# Designing a minibinder for the chain end of a 5' nucleotidase

A tyrosine at the very end of the target chain is the landmark of this site. It follows a short strand that a binder can pair with, backbone to backbone. The target is a 5' nucleotidase, possibly just one domain of it, and the binder has 67 residues. All structures here are computed, and every verdict on binding is a prediction from a modeled interface, not a measurement.

Target sequence: MTVYIDIDETLYNLSKLVIETANREFNTNYDYVQNTNWWWEDYITETGCGSREYFEELLQVQGVFLYGGPIENAIETVNKLYNEGFNIKFLSCPQWNKYCTYEKVTWLSHCFEWFNADKHLILTGDKSIFDRVGDVLIDDAIHNLTWTKGINIAFNQKWNEKYKGLRMNWNEIYNFLWRKYRCY

Starting binder: MKVEFISRDGDLYNFKVDGKSFGAEKNSKGKIAVINLLAEKDEDVSDDFLKEAAKEVKKAYKKEKKK

Here is the predicted structure of the unmutated complex.
């Protein structure tokens, strides 16, 4: 069993960084936890702050994929899975940002002492090519959860509340994977 | 329990235990791991069944690896 784990909004709290940055710039107080929208400009545009162009430009800024914090229980859970013999791969879509690849490698290296980009990191726009019996995809984005052989797990976010398959937080994922994968 | 070898897909060995699907492989630490391949609708089996099935699949995996 290989466990394929998305980075943004599954491990890395990109929404917290982006919305808090917009709050400082526009002197607002939006709570990133309350966002049900896939697009940030749909959440905060009613105050006259932030636009699609603003957030697109913000995603081009050096540090946007580096200076954010982890999602609750993400680092602890992934460390437990790794140490207990799960095969871990981080599976992320690269952005059109010249810093993105370096910053994701750097961030993962800070989070996981065992991390090796040669072994553990895959950057692609097409996650469907990894769909295999016995493998697992953990992703917040419904449009990536298209596997027909392996297991899709929606990482629990408000914008995927209507997803009809499995939706889990990190504690639920840990218990689910151990029921699926018994190491002897 | 009735354990049947079905097929191999690369390093993943497929078995049936009382007609229910399981896989076996070596994990990242080199230990034998058993994968519950039951469809979500078929996952009404007990933890005791899963534990016993995993033991039997591990034995069958070792036999198949020796062939």
């Amino acid at each position: 069993m290989t466990v394929y784990i998305d980075i943004d909004e599954t491990l890395y709290n990109l929404s917290k960084l982006v919305i808090e940055t917009a709050n400082r710039e526009f002197n607002t107080n939006y709570d990133y936890v309350q966002n049900t929208n896939w697009w940030w400009e749909d959440y905060i545009t009613e105050t006259g702050c932030g636009s699609r162009e603003y957030f697109e430009e913000l995603l081009q800024v050096q540090g946007v994929f580096l200076y954010g914090g982890p999602i609750e229980n993400a680092i602890e859970t992934v460390n437990k899975l790794y140490n207990e013999g799960f095969n871990i791969k981080f599976l992320s879509c690269p952005q059109w940002n010249k810093y993105c690849t370096y910053e994701k490698v750097t961030w993962l290296s800070h989070c996981f002492e065992w991390f090796n980009a040669d072994k553990h990191l895959i950057l692609t726009g097409d996650k469907s090519i990894f769909d295999r019996v016995g493998d697992v995809l953990i992703d917040d984005a419904i449009h990536n959860l298209t596997w027909t052989k392996g297991i899709n797990i929606a990482f629990n976010q408000k914008w995927n509340e209507k997803y009809k398959g499995l939706r889990m937080n990190w504690n639920e994922i840990y218990n689910f994977l151990w029921r699926k994968y018994r190491c002897y | 329990m009735k354990v049947e070898f079905i097929s191999r897909d690369g390093d993943l060995y497929n078995f049936k235990v009382d007609g229910k699907s399981f896989g076996a492989e070596k994990n990242s630490k080199g230990k034998i791991a058993v994968i519950n391949l039951l469809a979500e609708k078929d996952e009404d089996v007990s933890d005791d069944f899963l534990k016993e099935a995993a033991k039997e699949v591990k034995k069958a995996y070792k036999k198949e690896k020796k062939k």

Initially, the binder's fourth strand (Ile32 to Asn36) runs alongside target residues Lys180 to Tyr184. Binder Ser28 hydrogen-bonds to the target's Gly85 loop, while binder Asp47 forms salt bridges with target Arg179 and Arg182. Each step is compared with the current lead, the best design up to that point.

## 1. p.Leu12Arg and p.Leu38Glu

This pair scores above the starting design and becomes the current lead. In the binder's second strand, Leu12 rests against target Val133. Arg12 hydrogen-bonds to that residue's backbone and forms a salt bridge with target Asp135, despite the nearby positive charge of target Arg132. Binder loop residue 38 goes from grazing target Lys180 to making no lasting contact. Arginine therefore looks like the contributor, though it is not tested alone.

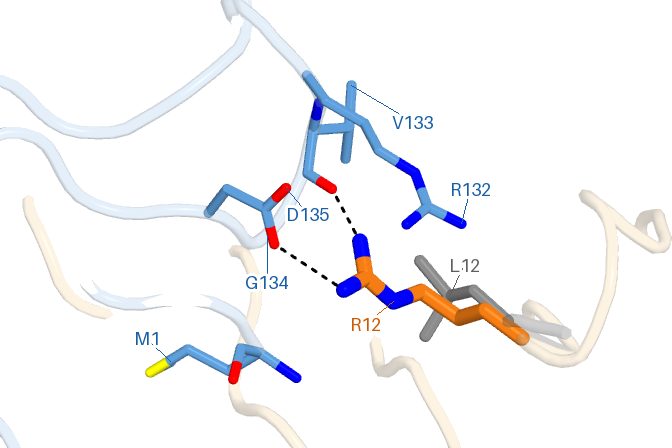
Binder p.Leu12Arg near target Arg132, Val133 and Asp135, with the old side chain gray, the new one orange and target residues blue. Here and below, any dashes link polar atoms that lie close in one sampled model; only those that persist from model to model count as bonds in the text.

## 2. p.Asn36Met

The methionine variant scores about level with the current lead and is not kept. In the lead, Asn36 of the fourth strand only brushes target Lys180. Met36 packs against it and makes a backbone-to-backbone hydrogen bond, but these contacts bring no clear predicted gain.

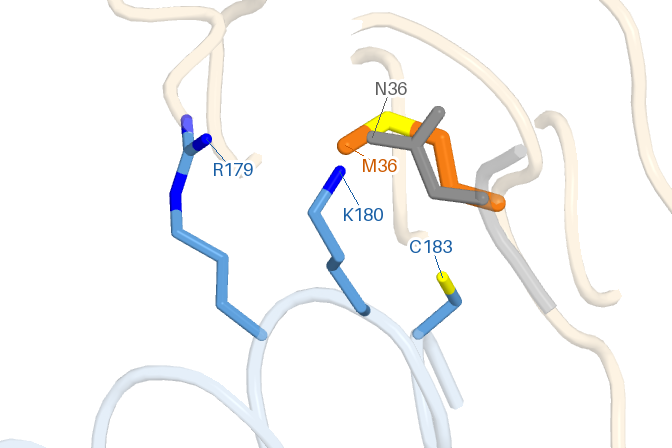
Binder p.Asn36Met beside target Arg179, Lys180 and Cys183.

## 3. p.Glu25Gln and p.Lys51Arg

Together these substitutions score far below the current lead. In the binder's third strand, Gln25 keeps the hydrogen bond that Glu25 makes to the backbone of target Met1. Helix position 51 has no stable target contact with either side chain. The contacts leave this drop unexplained.

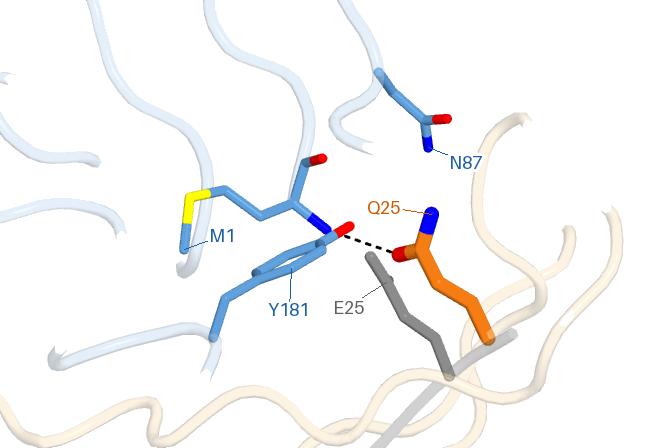
Binder p.Glu25Gln with target Met1, Asn87 and Tyr181.

## 4. p.Arg12Glu and p.Leu50Phe

The result scores well below the current lead. Glu12 forms a salt bridge with target Arg132, but gives up the Val133 hydrogen bond and puts a negative charge beside target Asp135, which may be unfavorable. In the binder helix, Leu50 hardly reaches target Arg179, whereas Phe50 packs against Lys180 and Arg182. Contacts around target Tyr184 also rearrange, so the cost cannot be assigned to one substitution.

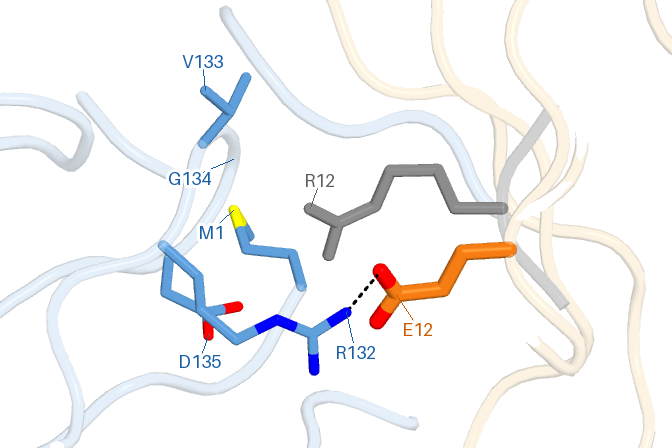
Binder p.Arg12Glu among target Arg132, Val133 and Asp135.

## 5. p.Glu25Leu and p.Leu37Lys

This design scores far below the current lead. No reliable pose emerges, so its contacts cannot be read. Leucine's side chain cannot reproduce Glu25's hydrogen bond to target Met1, and Lys37 puts a charge in a binder loop that lightly touched target Val133 and Gly134. Either could matter.

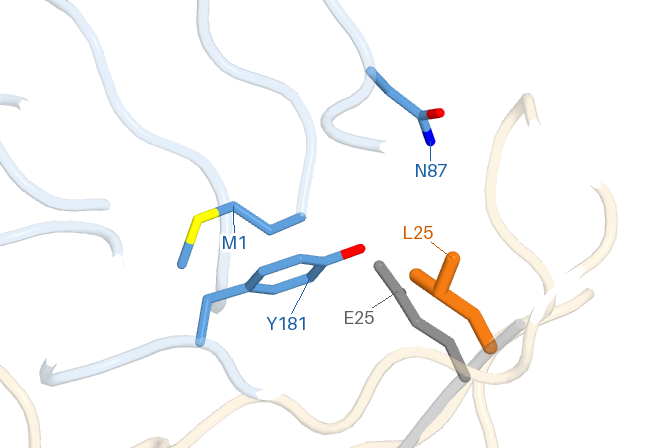
Binder p.Glu25Leu shown with target Met1, Asn87 and Tyr181.

## 6. p.Arg12Asp and p.Ser28Asn

The combination scores below the current lead. The short, acidic Asp12 loses arginine's bonds to target Val133 and Asp135. In the binder loop, Asn28 retains serine's backbone pairing with target Gly85 and hydrogen-bonds to Tyr82, Phe86 and Asn87. The loss at position 12 may outweigh that richer network, or asparagine may carry its own cost.

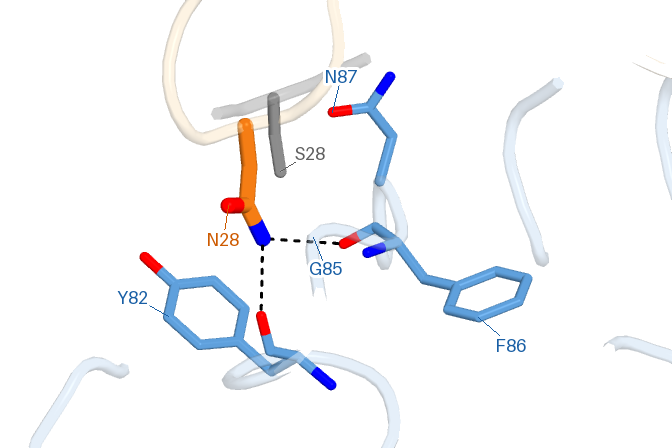
Binder p.Ser28Asn beside target Tyr82, Gly85, Phe86 and Asn87.

## 7. p.Glu25Gln and p.Ala33Arg

These two score below the current lead. Gln25 still bonds to target Met1 and adds Thr2. In the fourth strand, Ala33 sits against target Tyr181, while Arg33 reaches to Cys183 and Tyr184 instead. The binder shifts, and its Ser28 loses the hydrogen bonds to target Gly85. Arginine may be too bulky for the original fit, although Gln25 could also contribute.

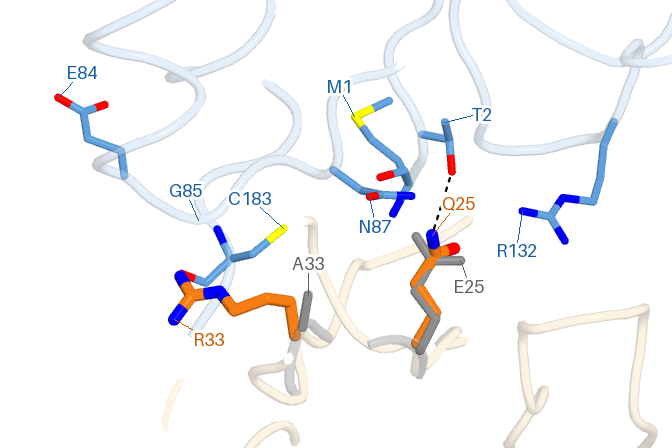
Binder p.Glu25Gln and p.Ala33Arg near target Met1, Thr2, Gly85 and Cys183, with the old binder laid onto the new pose.

## 8. p.Asp9Asn

On its own, this substitution scores below the current lead. Asp9, in the binder's first strand, holds target Arg132 through a salt bridge and a backbone hydrogen bond. Asn9 keeps neither. Since the two side chains are nearly the same size, the negative charge is probably what counts.

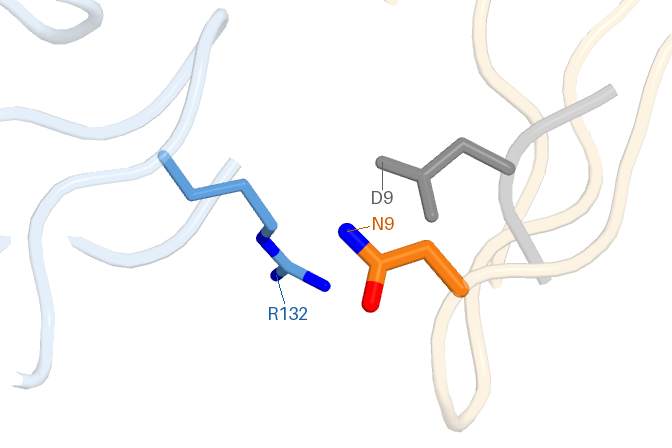
Binder p.Asp9Asn next to target Arg132.

## 9. p.Glu25Tyr

Tyrosine scores roughly even with the current lead, which stays in place. Like Glu25, it hydrogen-bonds to the backbone of target Met1, and it also packs against that residue. The pose shifts, with binder Arg12 losing its bridge to target Asp135 and binder Lys26 gaining a bond to target Asn87. A negative charge at position 25 appears dispensable.

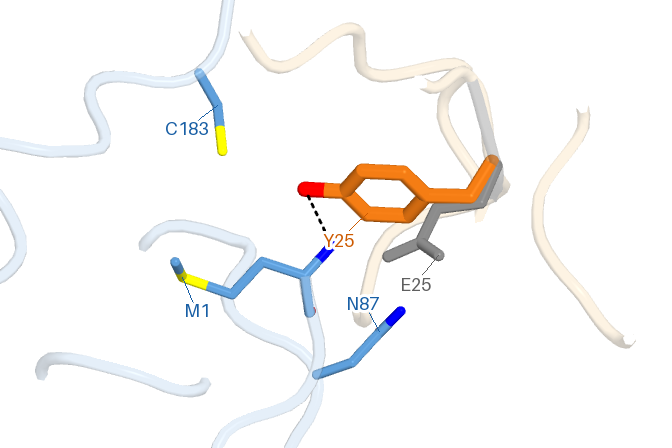
Binder p.Glu25Tyr near target Met1, Asn87 and Cys183, with the old binder overlaid on the new pose.

## 10. p.Asn36Trp

With tryptophan, the design scores above the current lead and replaces it. Where Asn36 skims target Lys180, Trp36 makes two hydrogen bonds to it through its own backbone. Binder Ile32 pairs with target Tyr184, Ile35 packs against Lys180, and Asp47 bridges to Arg182. Methionine also paired with Lys180 without benefit, so the gain may come from tryptophan settling the whole strand.

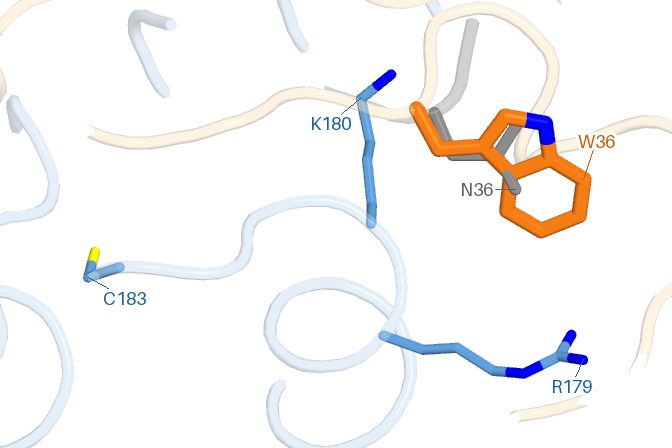
Binder p.Asn36Trp beside target Arg179, Lys180 and Cys183.

## 11. p.Arg12Leu and p.Asp47Glu

This variant scores far below the current lead. Leu12 makes only glancing contact with target Val133 and cannot supply arginine's polar bonds. In the helix, Glu47 preserves both of aspartate's salt bridges to target Arg179 and Arg182. That makes position 12 the likelier cause, without clearing the longer acid.

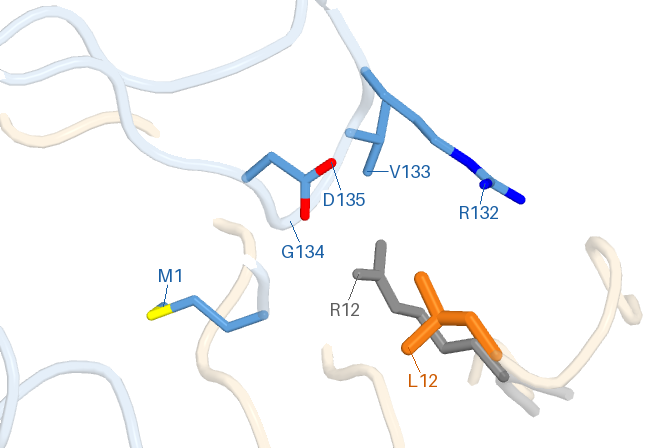
Binder p.Arg12Leu near target Arg132, Val133 and Asp135.

## 12. p.Glu25Asn and p.Lys31Pro

Here the design scores a long way below the current lead. Asn25 keeps the bond to target Met1 but trades Tyr181 for Gly85 and Asn87. Binder position 31 moves from the fringe of target Tyr184 to Glu84, and the shifted pose breaks binder Ser28's bonds to Gly85. Proline lacks a backbone NH and suits strands poorly, so it may distort the fourth strand, though the shorter residue 25 could share the blame.

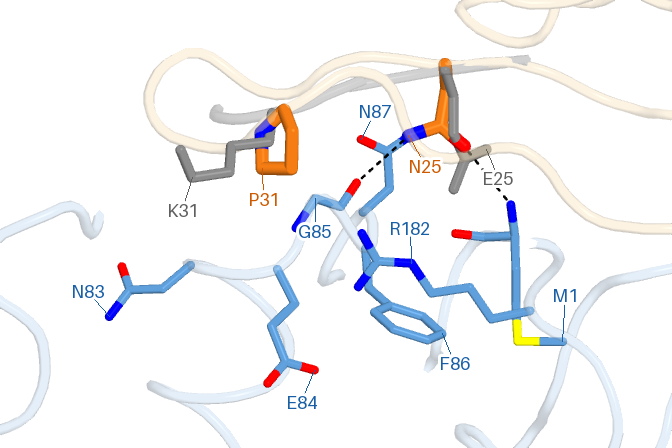
Binder p.Glu25Asn and p.Lys31Pro near target Met1, Glu84, Gly85 and Asn87, with the old binder placed on the new pose.

## 13. p.Lys29Gln and p.Lys51Arg

The pair scores below the current lead. In the binder loop, Lys29 lies against target Asn83 and Gly85, and Gln29 turns the Asn83 contact into a hydrogen bond. Position 51 stays marginal near target Tyr184. Binder Glu25 and Asn27 both lose target Tyr181, and Ile35 loses Lys180, suggesting a looser central fit.

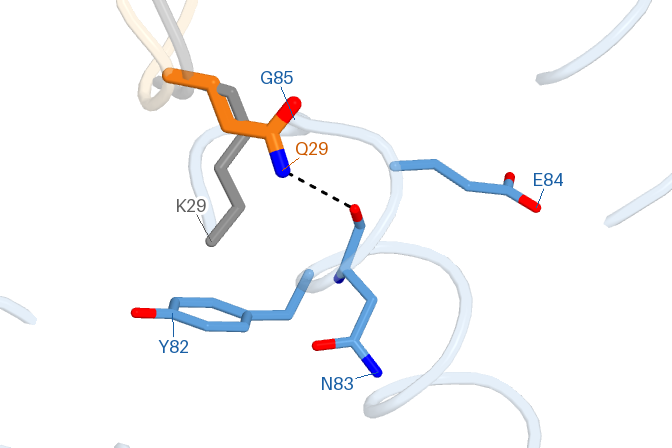
Binder p.Lys29Gln beside target Asn83, Glu84 and Gly85.

## 14. p.Glu40Ile and p.Val45Asp

These loop substitutions score below the current lead. Ile40 packs against target Ile151 as Glu40 does, and Asp45 retains valine's backbone hydrogen bond to target Arg179. Neither adds a contact of its own. Binder Leu37 gains packing, but Lys29, Ile35 and Leu50 each lose some, which may account for the decline.

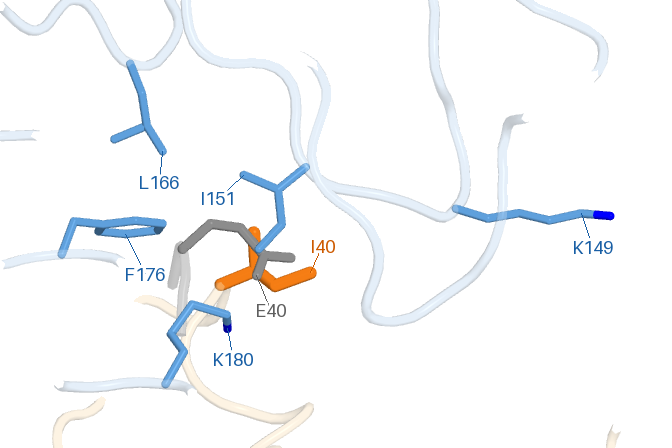
Binder p.Glu40Ile with target Ile151, Phe176 and Lys180.

## 15. p.Ile32Met and p.Glu40Asp

This combination scores far above the current lead and is carried forward. Met32 keeps isoleucine's backbone pairing with target Tyr184 and adds packing against it, as a flexible sulfur-containing side chain can do well beside an aromatic ring. Asp40 still touches target Ile151. Binder Val34 also gains target Tyr184, Asn27 gains Cys183 and Ser28 gains Asn87.

The salt bridges from binder Arg12 to target Asp135 and from Asp47 to Arg182 disappear, so neither seems essential. Better packing at the chain end is a plausible explanation, but neither substitution is isolated.

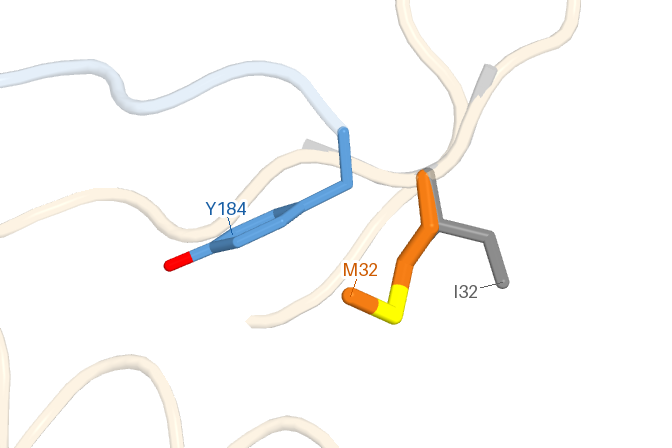
Binder p.Ile32Met against target Tyr184.

## 16. p.Arg12Ile and p.Ala39Tyr

The double substitution scores well below the current lead. Ile12 loses the hydrogen bond to target Val133. In the binder loop, Ala39 nestles against target Phe176 and Lys180, while the much larger Tyr39 contacts Ile151 instead. Binder Ile35 and Trp36 each lose a contact with Lys180, so crowding may compound the loss of arginine.

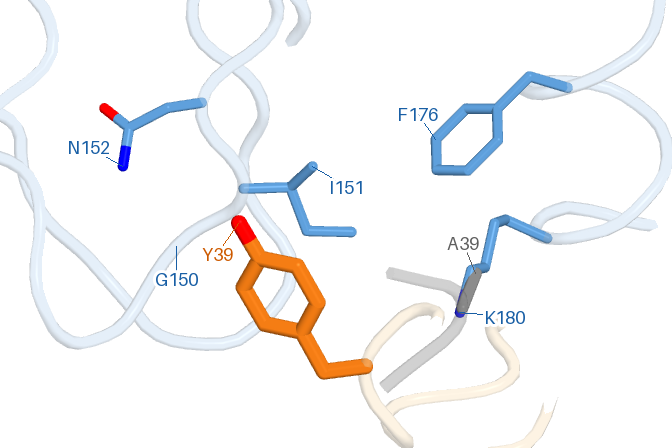
Binder p.Ala39Tyr near target Ile151, Phe176 and Lys180.

## What this target wants

The best design comes from step 15 and scores far above the start. It carries p.Leu12Arg, p.Ile32Met, p.Asn36Trp, p.Leu38Glu and p.Glu40Asp, and its interface is predicted with confidence.

Final binder: MKVEFISRDGDRYNFKVDGKSFGAEKNSKGKMAVIWLEADKDEDVSDDFLKEAAKEVKKAYKKEKKK

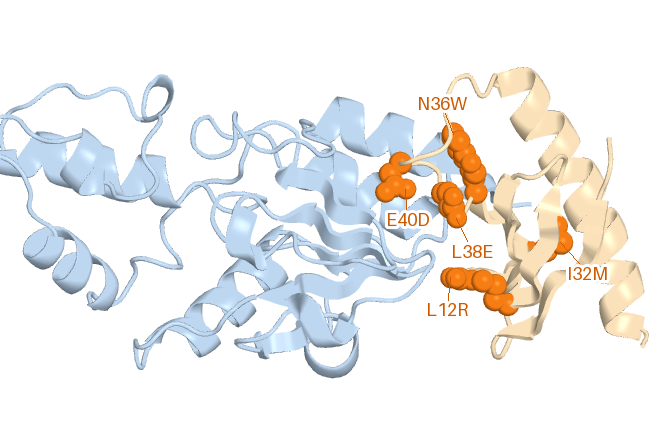
The whole final complex, with the target pale blue, the binder pale orange and side chains that differ from the start as orange spheres.

The predictions favor a binder strand whose positions 32, 34 and 36 pair with the backbone of target Tyr184, Arg182 and Lys180. The preferred design has methionine at 32, packing against Tyr184, and tryptophan at 36, lying against Arg179 and Lys180.

Around that strand, the models favor an acid at binder position 9 for target Arg132, and arginine at 12 for the backbone of Val133. Every replacement of Arg12 scores lower, though always alongside a second substitution. Binder Ser28 holds the target's Gly85 loop, and Asp47 bridges to Arg179. Position 25 accepts glutamate or tyrosine, but bonding to target Met1 does not by itself guarantee a good result.

Avoid neutralizing binder Asp9. On the weaker evidence of paired substitutions, also avoid bulky residues at 33 and 39, proline at 31 and arginine at 51. Extra contacts at the edges often fail to help, and the predictions favor keeping both the paired strand and the Gly85 loop contacts in place.